Designing a minibinder against Deefgea inorganic diphosphatase

Let us begin with a serine. It sits in a loop of our target, the inorganic diphosphatase from Deefgea, just ahead of a run of aspartate, glycine and aspartate, and an 81-residue helical minibinder was modelled against it. The structures and binding effects that follow were computed, not measured, so take them as plausible estimates.

The target sequence was: MNTIALTSQLAVTCIIEQPRHEAFRVRYDPATGLFKRTEAHSLPHARKFQGDYGWIANSGTPPEPHFDVYVFTDIKHSPGMKVRANIAGMFFKSDGDHKFVAVADDIISAYGILDINLPNLPTKLRENIEGVYPDLYPGESWLNAEQAIAFLNNNLPESGDLN

The starting binder was: MTSEEVERLVDGAPLATIVLTVASHQFTLFREGGPESVPEAVRLLRRVAKRNGIPYATLYQLVKRKRKEVAEEYYARVKRQ

In silico complex, binder last:
């Protein structure tokens, strides 16, 4: 059994905005503190992502600066729930609207994941997230766990929050 | 144009001009430099916000939204040609 190097991993709290099974786009409304279902279709649902979409709690809160995250999970969540997950990578987007990728404990256990790192995830999971963003425009790339963790740490405010 | 030139160019400009110019420059930085361009892009945004007395979070959101629009328009034009 290989020892996972905890200093090379980063667990974050994810606030769920768009649960996996919700076909319609859900948006957080900070004025009311409510998550509101809209008439638009959910992209991760349409692309059959195996999990939820939200933001990293300590990165900020919409509409303030924050980082978005796709969380692999098979547990049913509701908007506003907090889910602990390990950063596995990110999609660096040329428009700057980057998307982190994280894996919750239920998926780690279900797949027997030893290395929480996007290029080394089981092929089903890797293809599943890559299928949400199938196009790569110039400058765009999928970053591995080390790169994503470095990006997050380098772009957090020095006082504990993100830019 | 360099990030430093952009910073000086927008100094004292109307907010809409600042937002468009910075967004367009950050899109170019990301498109040409990928992840390695992020420190420069962040530094530019912070310096522009400070020099023009704009709350950083306000400028961040305006630039982010505009940058998405700029990227969408650019890729739409490139695909048609």
């Amino acid at each position: 059994m290989n020892t996972i190097a905890l200093t090379s991993q980063l667990a974050v709290t994810c606030i769920i905005e768009q649960p996996r099974h919700e076909a319609f786009r859900v948006r957080y409304d900070p004025a009311t503190g409510l998550f509101k279902r809209t008439e638009a279709h959910s992209l991760p649902h349409a692309r059959k992502f195996q999990g939820d979409y939200g933001w990293i709690a300590n990165s900020g809160t919409p509409p303030e600066p924050h980082f978005d995250v796709y969380v692999f999970t098979d547990i049913k969540h509701s908007p506003g729930m907090k889910v602990r997950a390990n950063i596995a990578g990110m999609f660096f987007k040329s428009d700057g609207d980057h998307k982190f990728v994280a894996v919750a404990d239920d998926i780690i256990s279900a797949y027997g994941i030893l290395d929480i790192n996007l290029p080394n995830l089981p092929t089903k999971l890797r293809e599943n997230i890559e299928g949400v963003y199938p196009d790569l425009y110039p400058g765009e790339s999928w970053l591995n766990a080390e790169q994503a963790i470095a990006f997050l740490n380098n772009n957090l405010p020095e006082s504990g929050d993100l830019n | 144009m360099t990030s430093e030139e952009v910073e000086r160019l927008v100094d004292g400009a109307p907010l809409a001009t600042i937002v468009l110019t910075v967004a367009s420059h950050q899109f170019t930085l990301f498109r040409e430099g990928g992840p390695e361009s992020v420190p420069e892009a962040v530094r530019l945004l912070r310096r522009v916000a400070k020099r023009n007395g704009i709350p950083y979070a306000t400028l961040y959101q305006l630039v982010k939204r505009k940058r998405k629009e700029v990227a969408e328009e650019y890729y739409a034009r490139v695909k048609r040609q």

That serine is the target's Ser94. The binder's second and fourth helices met around its loop, while the third lay against the target's Phe92, Leu143 and Phe151. Each mutant was built on the current lead, initially the starting binder, and compared with it.

We start with A71L, in the binder's fourth helix, where alanine rested against the target's Asp95. The predicted effect on binding was severely detrimental. Leucine reached the target's Ser94 and Tyr137 as well, and the binder's Lys68 gained a salt bridge to Asp95, but its Tyr75 lost a hydrogen bond to Ser94. The extra bulk probably crowded that neighboring interaction.

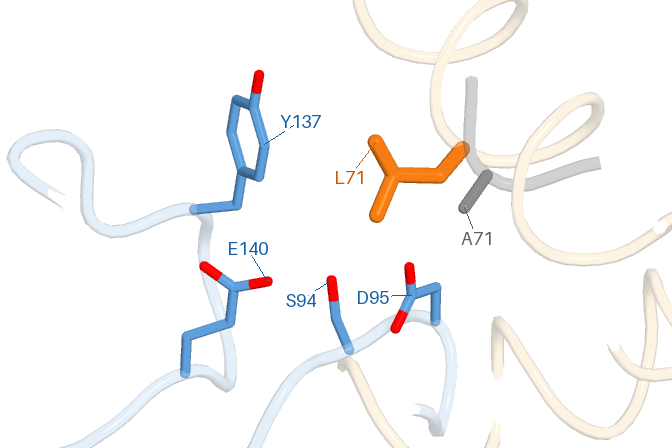
A71L near the target's Ser94, Asp95, Tyr137 and Glu140, with the old side chain gray, the new one orange and target residues blue. Each close-up shows one of several predicted models, with close polar atoms joined by dashes; only those that persist from model to model count as bonds in the text.

In the second helix, F27A removed a ring that lay against the target's Ser94. This mutant showed a large loss in predicted affinity. Alanine only grazed the serine, and although the binder's Tyr75 now leaned on it, the smaller side chain presumably left a gap.

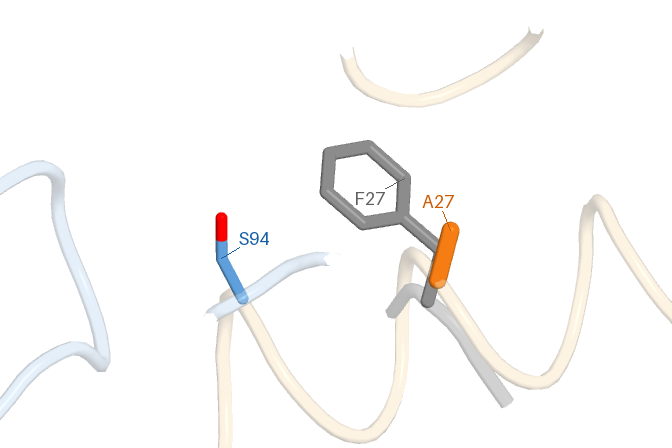
F27A beside the target's Ser94.

F27M exchanged that same ring for a flexible hydrophobic chain. The mutant was expected to bind about as strongly as the current lead, which stayed in place. Methionine settled against the target's Asp95, and the binder's Pro35 reached Phe151, while its Lys64 lost a salt bridge to Asp97 and its Lys68 and Ala71 stopped packing against Asp95. Together, these mutants suggested that position 27 needed hydrophobic bulk, though not necessarily a ring.

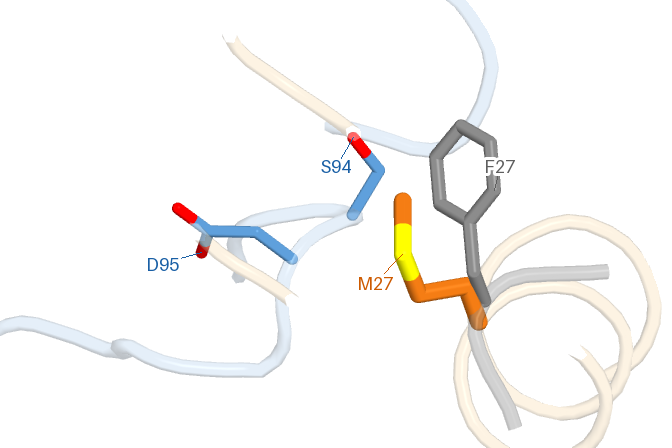
F27M with the target's Ser94 and Asp95.

K79M changed a lysine near the end of the fourth helix that just brushed the target's Tyr137. Its computed effect on binding was unfavorable. Methionine did pack against the tyrosine, so the contacts did not explain the loss. Perhaps giving up a positive charge was costly near so acidic a site.

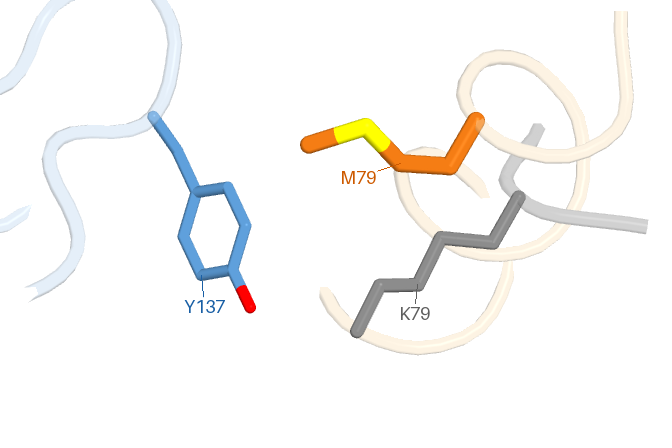
K79M beside the target's Tyr137.

In the third helix, V42R replaced a valine that scarcely reached the target's Asn155. The prediction was a gain in affinity, and this mutant became the current lead. Arginine lay against Asn155 and hydrogen-bonded to both its side chain and its backbone. Its length and hydrogen-bond donors apparently let it use polar groups that valine could not.

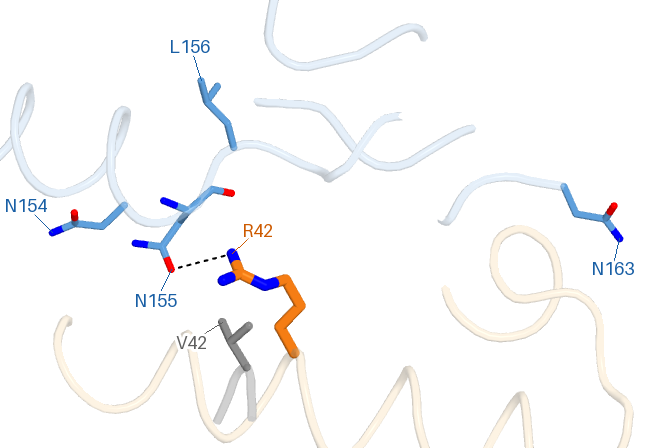
V42R with the target's Asn154, Asn155, Leu156 and Asn163.

Q61G, in the fourth helix, removed a glutamine that rested on the target's Pro63 and hydrogen-bonded to its backbone. This mutant was predicted to bind less strongly than the current lead. Glycine made no lasting contact, and the binder's Arg46 came away from the target's Asp161. The missing contacts probably mattered, and glycine may also have loosened the helix.

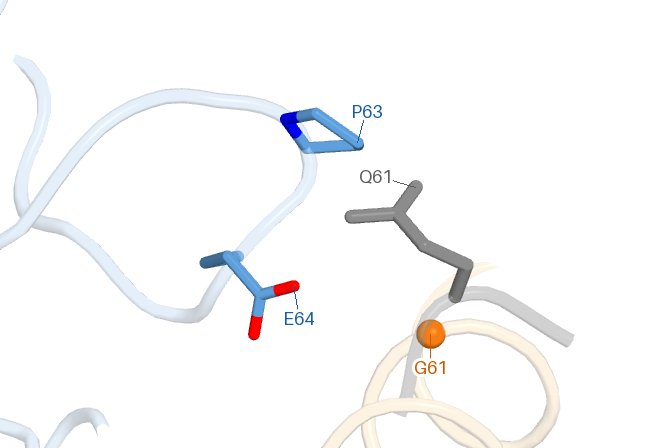
Q61G near the target's Pro63 and Glu64.

Further along that helix came Y75D. The tyrosine lay against the target's Tyr137 and hydrogen-bonded to Ser94 and the Pro138 backbone. The modelled effect on binding was strongly detrimental. No reliable bound arrangement emerged, so we could not read new contacts. Plausibly, aspartate was too short to bridge the two loops, and its charge was unwelcome near the target's Asp95 and Glu140.

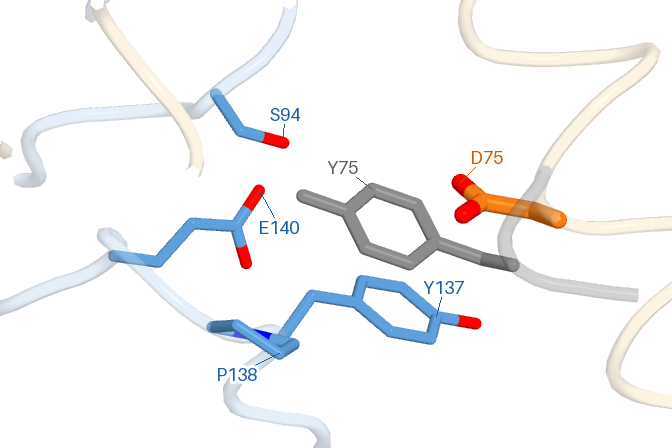
Y75D with the target's Ser94, Tyr137, Pro138 and Glu140.

E72R reversed the charge of a fourth-helix residue that had no stable contact with the target. Computed affinity rose, and the mutant became the current lead, carrying V42R with it. The new arginine made no stable contact either. Elsewhere, the binder's Arg46 gained a salt bridge to the target's Glu158, and its Tyr56 took over from Arg46 in packing against Asp161, while its Arg42 let go of the Asn155 side chain. The benefit was presumably indirect, perhaps a better overall charge match.

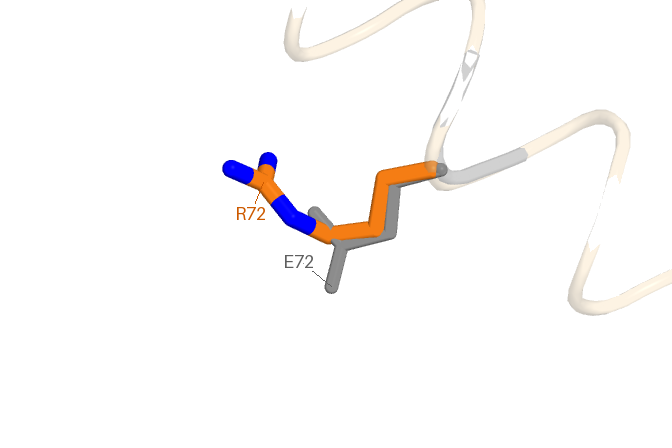
E72R, with no target residue close enough to be drawn.

R42E reversed a charge in the other direction. In the current lead, the binder's Arg42 hydrogen-bonded to the backbone of the target's Asn155 and Leu156 and formed a salt bridge with Asp161. The mutant was expected to bind far less strongly. Glutamate held on to nothing, the binder's Arg46 lost its salt bridges to Glu158 and Asp161, and its Tyr56 left Asp161. A carboxylate cannot donate hydrogen bonds to backbone carbonyls, and it was probably repelled by this acidic stretch.

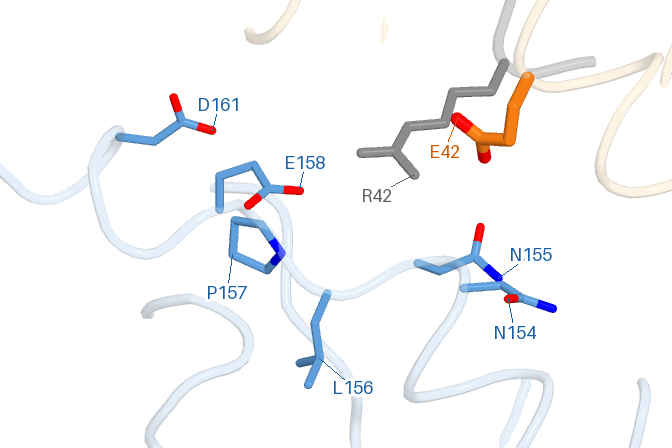
R42E facing the target's Asn155, Leu156, Glu158 and Asp161.

H25F, in the second helix, replaced a histidine that made no persistent target contact. The predicted effect on binding was essentially neutral, and the mutation was not kept. Phenylalanine stayed clear of the target too, although the binder's Arg42 again lay against Asn155. This position seemed to contribute little to the interface.

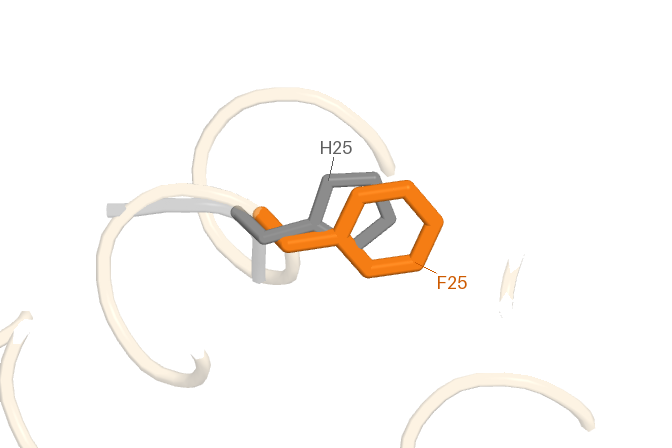
H25F, with no target residue near enough to be shown.

R42K kept the positive charge but removed the guanidinium group that held the target's Asp161 and the backbone of Asn155 and Leu156. This mutant showed a loss in computed affinity. Lysine hydrogen-bonded to the Asn154 backbone instead. Charge alone therefore seemed insufficient, with arginine's reach and broad spread of donors probably fitting better.

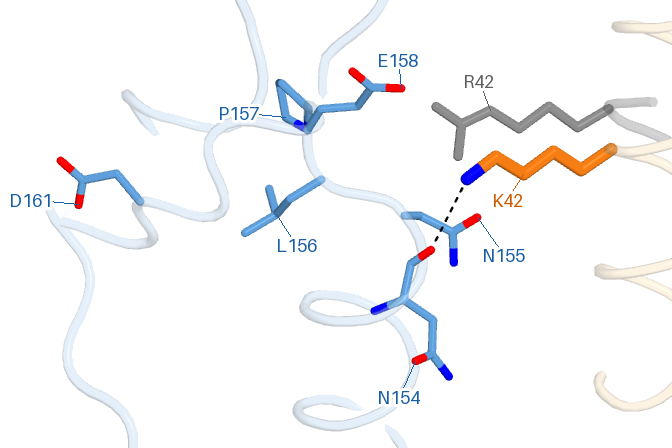
R42K with the target's Asn154, Asn155, Leu156 and Asp161.

R67K made the same exchange in the fourth helix, where arginine lay against the target's Asp95 and hydrogen-bonded to its backbone. Binding was predicted to be weaker than for the current lead. Lysine kept the packing but not the hydrogen bond, a likely cause of the loss. Farther away, the binder's Arg42, Arg46 and Tyr56 also lost contacts with Leu156, Glu158 and Asp161, respectively.

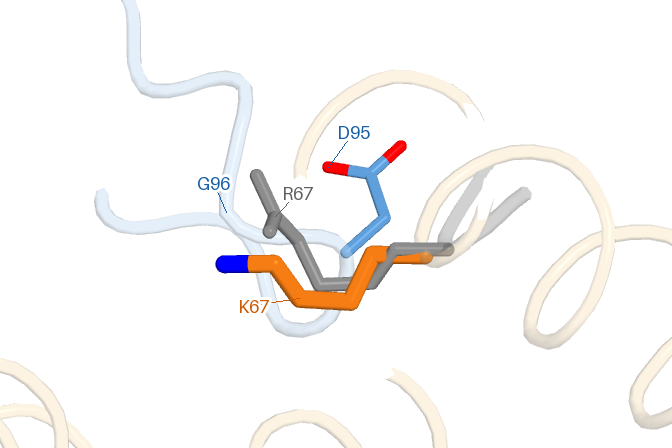
R67K beside the target's Asp95 and Gly96.

Y75H returned to the binder tyrosine that packed against the target's Tyr137 and Pro138 and hydrogen-bonded to Ser94 and the Pro138 backbone. The computed effect on binding was favorable, and this mutant became the current lead. Histidine kept the bond to Ser94 and the packing on Tyr137 but gave up Pro138. Fewer contacts hardly explain a gain, though a compact polar ring may have fitted more comfortably, without the negative charge of aspartate.

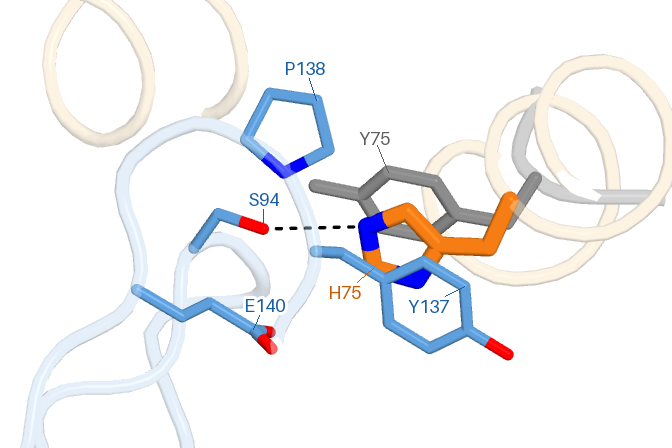
Y75H with the target's Ser94, Tyr137, Pro138 and Glu140.

Y56R replaced a fourth-helix tyrosine that rested against the target's Asp161. Predicted affinity was essentially unchanged, so the current lead stood. Arginine kept that packing and formed a salt bridge to Asp161, but the binder's Arg46 lost its own bridge to the same residue. The aspartate appeared simply to have changed partners.

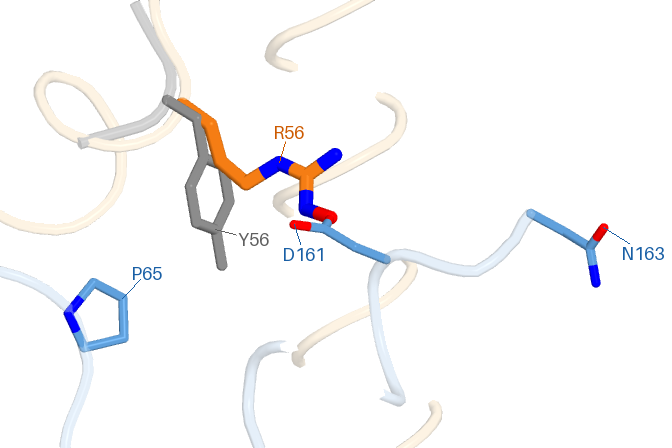
Y56R near the target's Pro65, Asp161 and Asn163.

In the second helix, R31K replaced an arginine that lay against the target's Pro138. The mutant was expected to bind about as well as the current lead and was not carried forward. Lysine made the same contact, which suggested that the hydrocarbon stem common to both side chains was enough here.

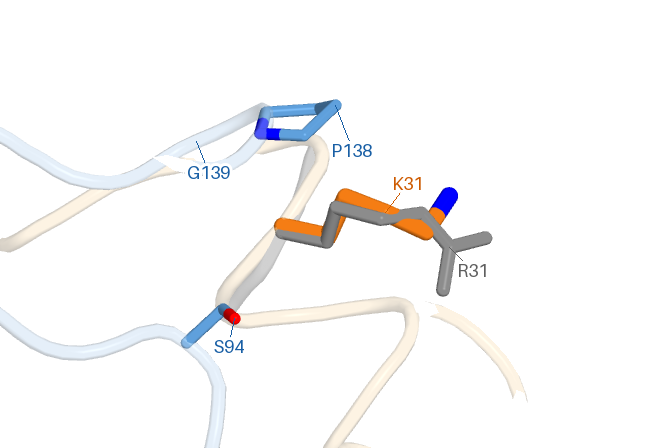
R31K with the target's Ser94, Pro138 and Gly139.

The best design overall thus combined V42R, E72R and Y75H. It was predicted to bind far better than the starting binder, with a confidently modelled interface.

Its sequence was: MTSEEVERLVDGAPLATIVLTVASHQFTLFREGGPESVPEARRLLRRVAKRNGIPYATLYQLVKRKRKEVAREYHARVKRQ

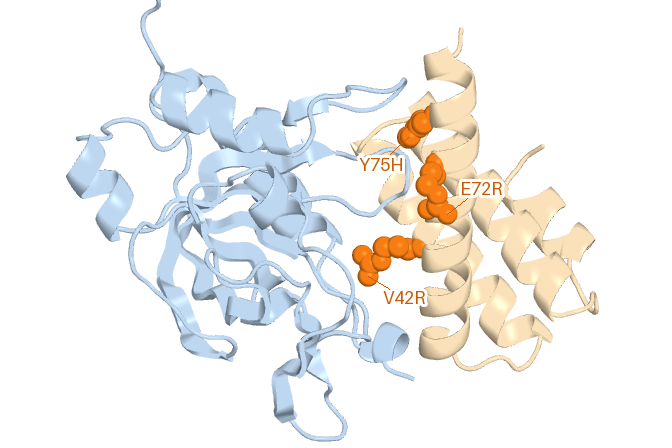
The final complex, with the target pale blue, the binder pale orange and the side chains that differ from the start shown as orange spheres.

So what did this target want from a binder? Around its Ser94 loop, the predictions favored a large hydrophobic side chain at binder position 27, a small one at 71, and a hydrogen-bonding ring at 75, histidine more than tyrosine. They favored arginine over lysine at 42 and 67, where it bonded to the target's backbone, and keeping glutamine at 61 for Pro63. The binder's Phe30, Pro35 and Val38 covered the hydrophobic patch around the target's Phe92, and its Arg46 and Lys68 paired with Asp161 and Asp97, although none of these was mutated.

More broadly, the predictions favored positive charge, including arginine at 72 and lysine at 79, which paired with the target's Asp135 in the final model. Positions 25, 31 and 56 tolerated the substitutions tried. What the predictions advised against was acid at 42 or 75, stripping the side chain at 27 or 61, crowding position 71, and assuming that an added contact must mean tighter binding.